# Mutating a minibinder against fumarase D

The starting design is a 94-residue helical minibinder that lays its fourth helix across a largely helical site on fumarase D from Enterobacteriaceae.

Target sequence: MLNPGKKHTARFSLMSDNETEDDTDDMIYDEACRIIGQCCLMLASNGSETNRAQLTYQLKRLHWKVMEQTDFSHTGILLAIELLSPPEEGVKH

Starting binder: MRERRIREELELFVEMLEDLPEEVREELRELVRRGDLIRALEIAVDGLSRTSGSYVAYFIAHYFASLISSEGSPAVRRIKRKARKAYLRWRRRS

Predicted complex (target, then binder):
């Protein structure tokens, strides 16, 4: 249960928000955001709820379909799923 | 060739921003209707950064910024940067 995860959170006294830890991932991050946004709009246009659980479910299904049809792992979809996962709050009620 | 559905999708997006004040949402609808889509996105992202609102909206703003202008627009880059910052703040608070 105690899994703080490894994160770059050294000193929080007065952190500037200008820094991003993943400069090399900007292109993959952009693609993941695009995928999430598109999925949200598809759910809304179908009258479905757009909450975190529904989004994660649809993205996992999409990942499975892409892997099965193309035999490729899609890193953008995987990152999209990870971005929707809260880092510390998955255990509480 | 592009569909004029971008405005309809943006109208859906504005309806998803339940965390924003109704006054702001009305302004967003007017901007979208007039075709001032970049300004609508700027206001939406700025409003999201001031609330503990829906984290999903940051990603949708990113998506629309990409649709309205293929890369290179300074305004689009600013919108994407603000959305990323807002997401990181949300993730820190949660």
């Amino acid at each position: 249960m105690l899994n703080p995860g490894k994160k770059h959170t050294a000193r929080f006294s007065l952190m500037s928000d200008n820094e991003t830890e993943d400069d090399t991932d900007d292109m993959i991050y952009d693609e993941a955001c695009r995928i999430i946004g598109q999925c949200c709009l598809m759910l809304a246009s179908n009258g479905s709820e757009t909450n975190r659980a529904q989004l994660t479910y649809q993205l996992k299904r999409l990942h499975w379909k892409v892997m099965e049809q193309t035999d490729f792992s899609h890193t953008g979809i995987l990152l999209a799923i990870e971005l929707l996962s809260p880092p510390e709050e998955g255990v509480k009620h | 060739m592009r569909e004029r559905r971008i405005r309809e999708e943006l109208e859906l997006f504005v309806e998803m921003l339940e965390d924003l004040p109704e006054e702001v949402r009305e302004e967003l609808r007017e901007l979208v209707r007039r075709g001032d889509l970049i300004r609508a996105l700027e206001i939406a992202v700025d409003g999201l950064s001031r609330t503990s609102g829906s984290y999903v909206a940051y990603f949708i703003a990113h998506y629309f910024a990409s649709l309205i202008s293929s890369e290179g627009s300074p305004a689009v880059r600013r919108i994407k940067r603000k959305a990323r910052k807002a997401y990181l703040r949300w993730r820190r608070r949660s």

All structures and binding effects here come from computation, and none has been measured.

From helix 4, the binder's Val56, Phe59, Ile60, Tyr63 and Phe64 cover a mostly nonpolar target patch that includes Cys33, Ile36, Gly37, Cys40 and Leu41. Binder helix 1 reaches the target's Ala44 and Ser45, while helix 5 forms salt bridges to its Asp26 and Asp30. Each mutant is built on, and compared with, the baseline, meaning the best design so far.

## L12R

The binder's Leu12, in helix 1, rests against the target's Ser45. Our model suggests that L12R has little effect on recognition of the target, so the baseline stays. Arg12 finds no lasting partner, which implies that the leucine contact contributes little.

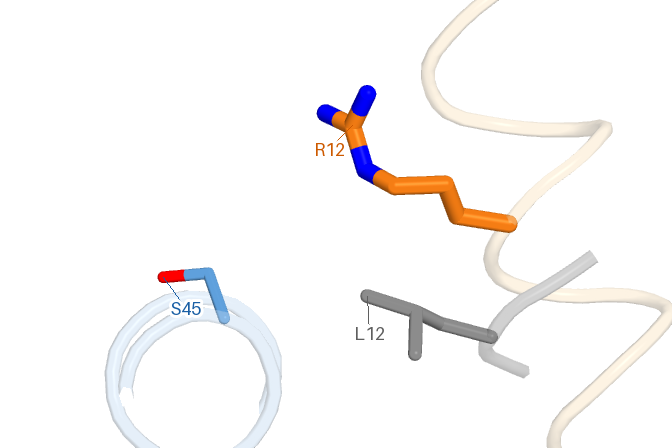
L12R beside the target's Ser45, with the old side chain gray, the new one orange and target residues blue. Each close-up shows one of several predicted models, with close polar atoms joined by dashes; some don't hold up in repeat predictions, and the text doesn't count them.

## F59M and Y63F

In helix 4, Phe59 touches the target's Cys33, Ile36 and Leu83, and Tyr63 lies along its Arg34, Gly37, Gln38 and Leu41. The model says this pair weakens the interface, and it is dropped. No reliable pose emerges. Trading a rigid ring for a flexible chain could be responsible, as could losing the tyrosine hydroxyl.

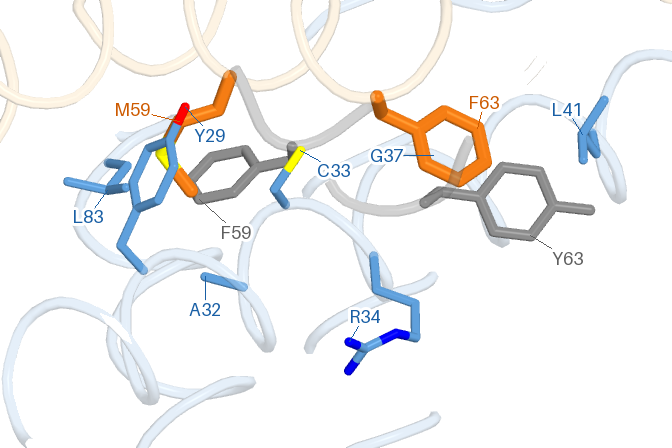
F59M and Y63F among target residues including Cys33, Arg34, Gly37, Leu41 and Leu83.

## V56H

Val56, also in helix 4, sits against the target's Cys40 and Leu55. Carrying V56H, the binder is predicted to attach about as firmly as before, and the baseline is unchanged. His56 keeps Cys40 but loses Leu55, while the binder's Glu9 picks up the target's Leu41. These small changes may cancel.

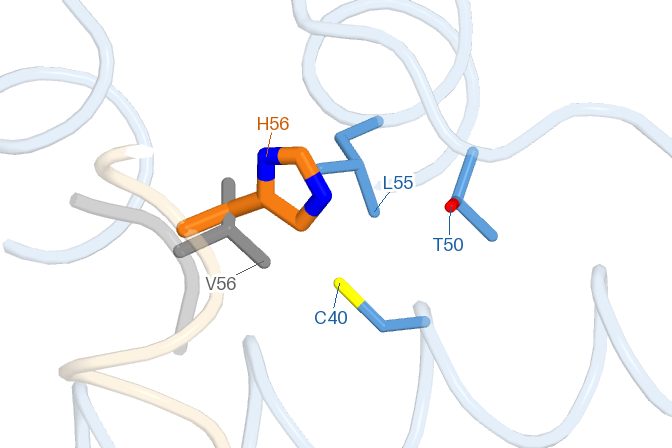
V56H with the target's Cys40, Thr50 and Leu55.

## K80Y

Lys80, in helix 5, forms a salt bridge with the target's Asp30. Predicted binding of the K80Y mutant is far stronger than the baseline's, and it becomes the new baseline.

Tyr80 itself makes no steady contact with the target. Elsewhere, the binder's Tyr55 gains a hydrogen bond to the backbone of target Thr50, its Tyr58 gains one to Tyr29, and its His62 meets Arg34. Binder Leu12, Tyr55 and Val56 lose their side-chain contacts with Ser45, Arg52 and Leu55, respectively. The benefit therefore looks indirect: replacing the lysine may let helix 4 settle more favorably. A salt bridge is not automatically an asset, since burying charges costs them their hydration.

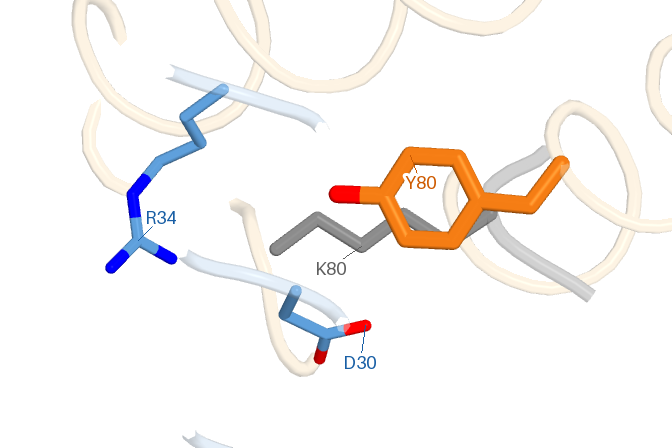
K80Y with the target's Asp30 and Arg34.

## S66N

Ser66, in helix 4, touches the target's Arg34. Our model suggests that S66N enhances recognition, so it joins the baseline. Asn66 still touches Arg34, and the binder's Ile60 gains contact with the target's Cys40. The larger polar side chain may fit better beside the arginine, although no new hydrogen bond appears.

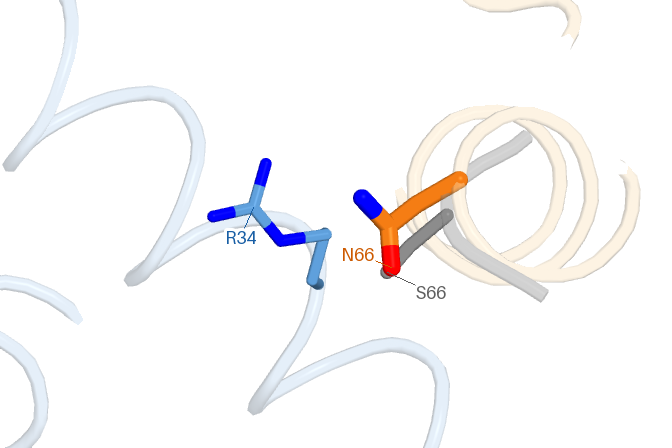
S66N beside the target's Arg34.

## F59L and E71D

Phe59 now contacts the target's Cys33 and Ile36, and Glu71, in a binder loop, forms a salt bridge with its Arg34. The model says these mutations greatly weaken the interface, and neither is kept. The binder has no dependable placement. Leucine offers less surface than phenylalanine and aspartate less reach than glutamate, so either could contribute.

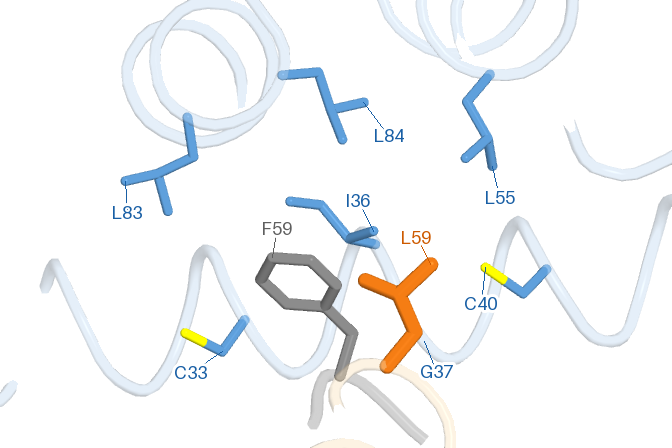
F59L laid onto the earlier design's pose, near target residues including Cys33, Ile36 and Cys40.

## L12R and S94Q

In the current baseline, Leu12 again touches the target's Ser45, and the C-terminal Ser94 hydrogen-bonds to its Arg52. Carrying L12R and S94Q, the binder is expected to attach more firmly, and both mutations go forward.

Arg12 has no steady partner, while Gln94 lies against Arg52 without the hydrogen bond. The longer glutamine might cover that arginine better. However, S94Q is never tested alone, and L12R was neutral on a different baseline, so the credit belongs to the pair.

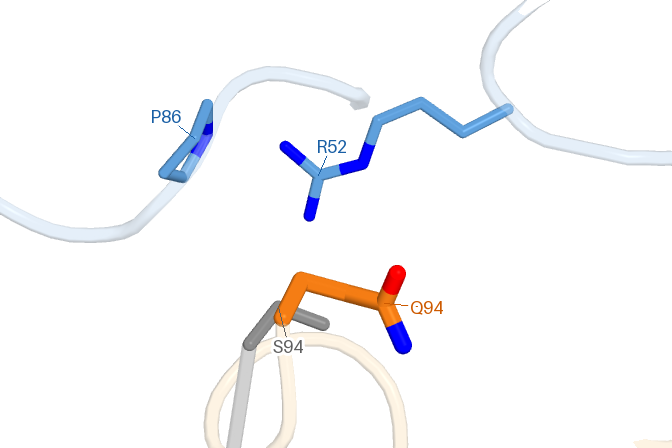
S94Q with the target's Arg52 and Pro86.

## S49R and F59I

Ser49, in helix 3, has no regular contact with the target, whereas Phe59 meets its Cys33 and Ile36. This mutant's computed binding is far weaker than the baseline's, and it is set aside. Its pose is uncertain. Isoleucine may fill the ring's space poorly, but the added bulk and charge of Arg49 could also matter.

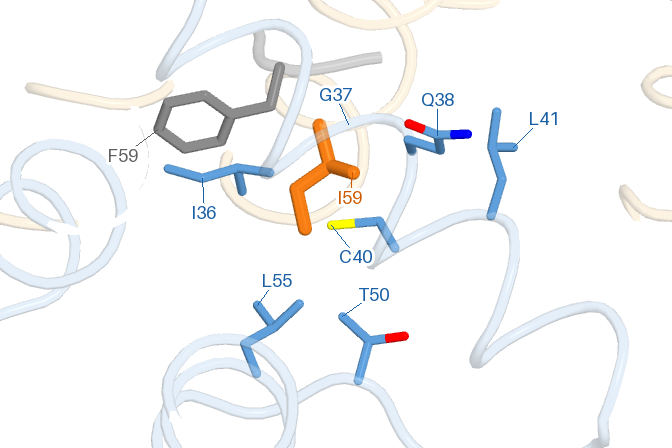
F59I laid onto the earlier design's pose, near target residues including Ile36, Gly37 and Cys40.

## H62N

His62, in helix 4, lies against the target's Cys33 and Arg34. Our model suggests that H62N severely hinders recognition, so histidine stays. No convincing pose is found. Asparagine can mimic some of histidine's hydrogen bonding but is smaller and has no ring, which suggests that the ring's size and shape matter here.

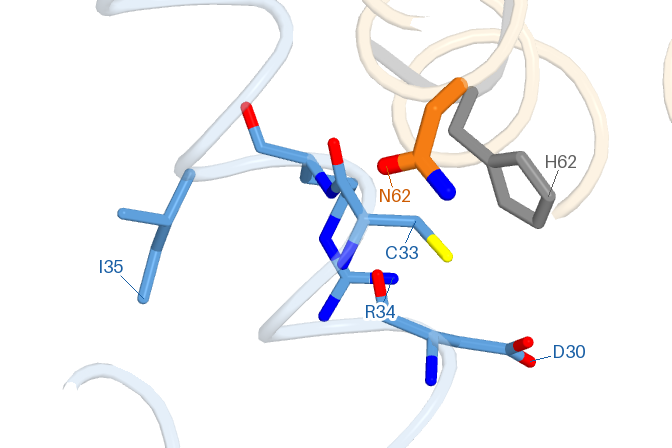
H62N laid onto the earlier design's pose, with the target's Asp30, Cys33, Arg34 and Ile35.

## F59I and H62N

The binder's Phe59 and His62 flank the target's Cys33, also reaching Ile36 and Arg34, respectively. The model says that changing both leaves a much weaker interface, and the baseline stands. The complex is again unresolved. H62N does this much alone, so the result says little about F59I except that it offers no rescue.

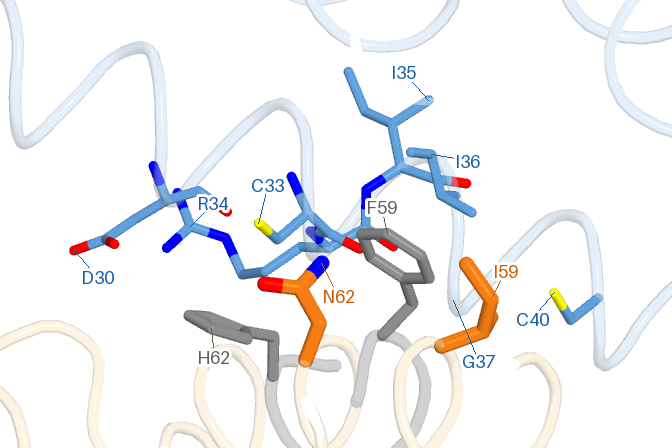
F59I and H62N laid onto the earlier design's pose, near target residues including Cys33, Arg34 and Ile36.

## I60M and Y80K

Ile60, in helix 4, sits on the target's Cys40 and Leu41, while Tyr80 has no steady target contact. Carrying I60M and Y80K, the binder is predicted to attach far less firmly, and the pair is discarded.

Met60 keeps both contacts and Lys80 restores the salt bridge to Asp30, but the pose shifts. The binder's Tyr55 leaves the target's Leu55 for a hydrogen bond and contact with Arg52. Binder Val56 loses Cys40, and Glu9 replaces Phe13 against target Leu41. This fits the idea that Lys80 encourages a poorer seating, though Met60 may share the responsibility.

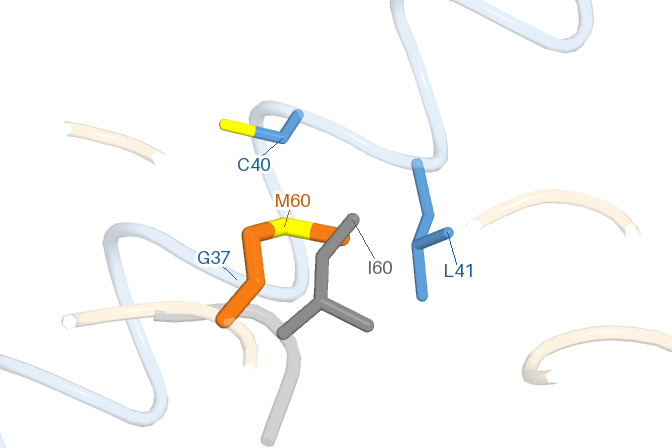
I60M with the target's Gly37, Cys40 and Leu41.

## S54D and F59I

Ser54, in helix 4, makes no lasting target contact, and Phe59 covers the target's Cys33 and Ile36. Modelled binding of this mutant falls far below the baseline's, so it is not adopted. There is no trustworthy pose to inspect. Losing the ring is a plausible cause, although the new negative charge cannot be excluded.

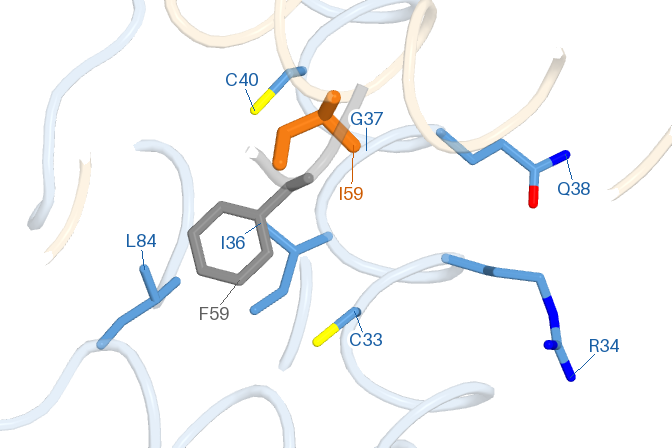
F59I laid onto the earlier design's pose, near target residues including Cys33, Ile36 and Gly37.

## V56H and I60M

The binder's Val56 and Ile60 both touch the target's Cys40, and Ile60 also meets Leu41. Our model suggests that this combination strongly hinders recognition, and both original residues stay. The binder finds no clear position. V56H was tolerated in the starting design, but the baseline has since changed, and two longer side chains may crowd Cys40.

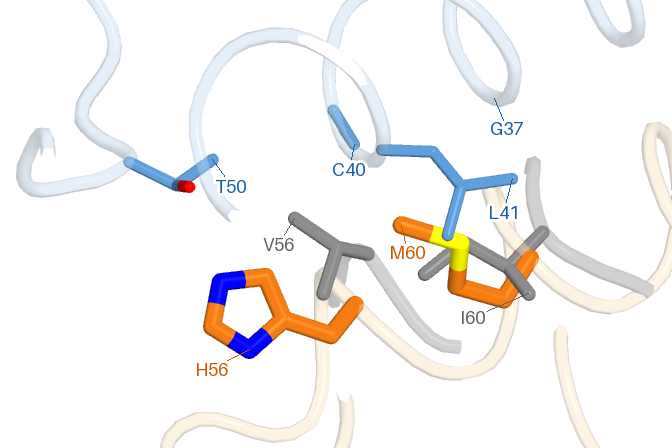
I60M and V56H laid onto the earlier design's pose, with the target's Gly37, Cys40, Leu41 and Thr50.

## S54D and Y80K

Neither Ser54 nor Tyr80 of the binder touches the target consistently. The model says that mutating them together sharply weakens the interface, so the baseline holds. No reliable pose results, and direct contacts do not explain the loss. Undoing K80Y is a reasonable suspect, but S54D has no test of its own.

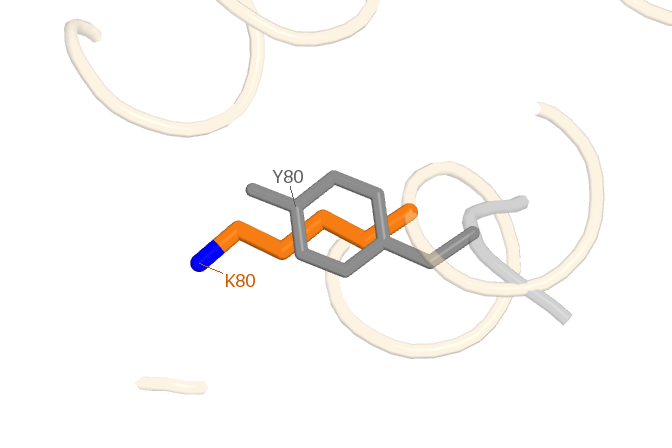
Y80K laid onto the earlier design's pose, with no target residue close enough to be drawn.

## F59I and E71P

Phe59 contacts the target's Cys33 and Ile36, and Glu71 pairs with its Arg34. Carrying F59I and E71P, the binder is expected to attach much less firmly, and neither mutation goes forward. Its placement is uncertain. Besides the loss of the ring, proline removes the charge needed for the salt bridge and restricts the loop's backbone, so the causes cannot be separated.

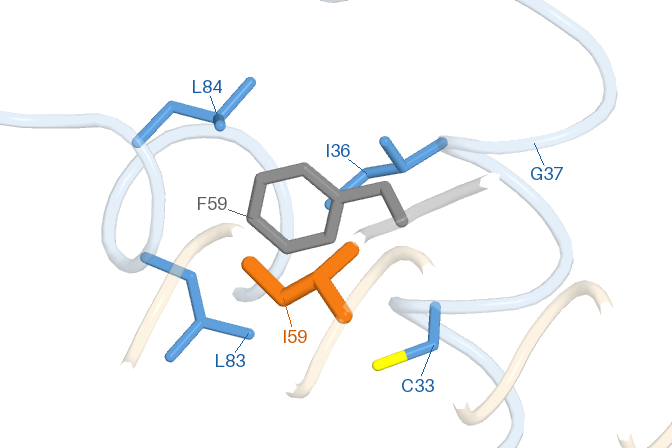
F59I with the target's Cys33, Ile36, Gly37, Leu83 and Leu84.

## I60T

The binder's Ile60 covers the target's Cys40 and Leu41. Predicted binding of the I60T mutant is far weaker than the baseline's, so isoleucine remains. No dependable complex emerges. Threonine keeps the branched shape but is smaller and carries a hydroxyl, probably a poor match for this nonpolar patch.

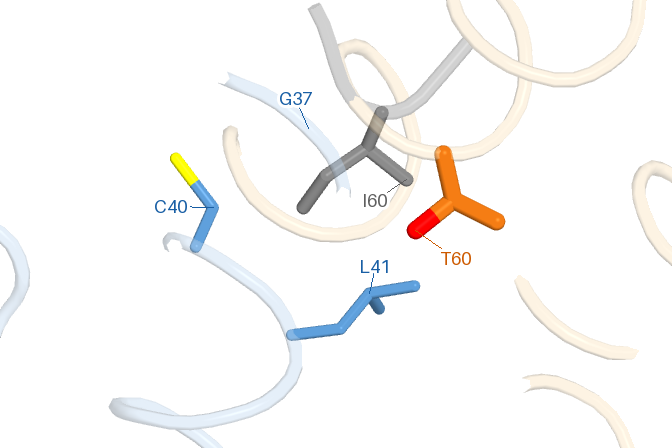
I60T with the target's Gly37, Cys40 and Leu41.

## F59I

Here only Phe59, the binder's contact with the target's Cys33 and Ile36, changes. Our model suggests that F59I greatly hinders recognition, and phenylalanine is retained. The pose is once more unresolved. F59I alone is thus enough to account for the losses in the pairs containing it, which say little about their other mutations. Hydrophobicity seems insufficient here, and the broad, flat ring is probably what fits.

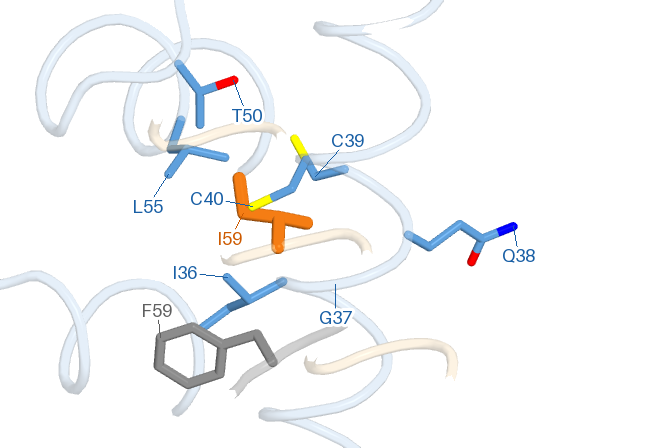
F59I laid onto the earlier design's pose, near target residues including Ile36, Gly37 and Cys40.

## The resulting design and what the target wants

The best design carries L12R, S66N, K80Y and S94Q. It is predicted to bind far better than the start, with a well-defined modelled interface.

Final binder: MRERRIREELERFVEMLEDLPEEVREELRELVRRGDLIRALEIAVDGLSRTSGSYVAYFIAHYFANLISSEGSPAVRRIYRKARKAYLRWRRRQ

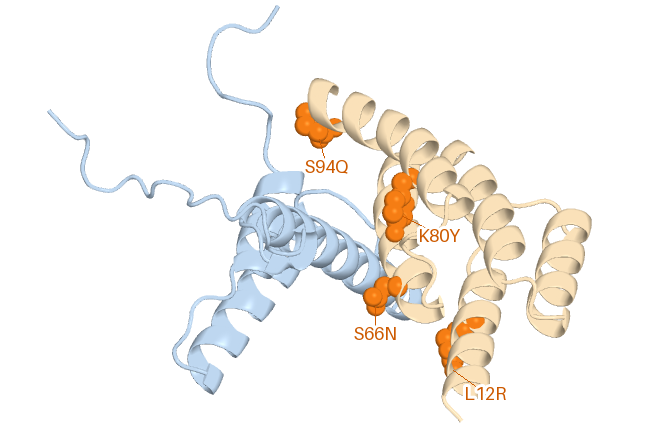
The whole final complex, with the target pale blue, the binder pale orange and side chains that differ from the start as orange spheres.

The predictions favor a binder whose helix 4 fits closely over the target's stretch from Cys33 to Leu41. The clearest preferences are an aromatic Phe59 against Cys33 and Ile36, a nonpolar Ile60 against Cys40 and Leu41, and the His62 ring against Cys33 and Arg34. Binder Phe13, Val56, Tyr63 and Phe64 complete this core, although their individual importance is less well established.

Around it, the predictions favor polar partners. The binder's Asn66 and Glu71 meet the target's Arg34, and its Tyr55 and Tyr58 hydrogen-bond to the Thr50 backbone and Tyr29. Binder Tyr87 and Arg91 bond to the backbone of target Leu83 and Ser85, while Trp90 and Gln94 lie against Arg52. Position 12 accepts either leucine or arginine.

At binder position 80, the predictions favor tyrosine over lysine, even at the cost of the salt bridge to the target's Asp30. They argue against restoring that lysine, replacing the rings at 59 and 62 with smaller side chains, or putting a small polar residue at 60.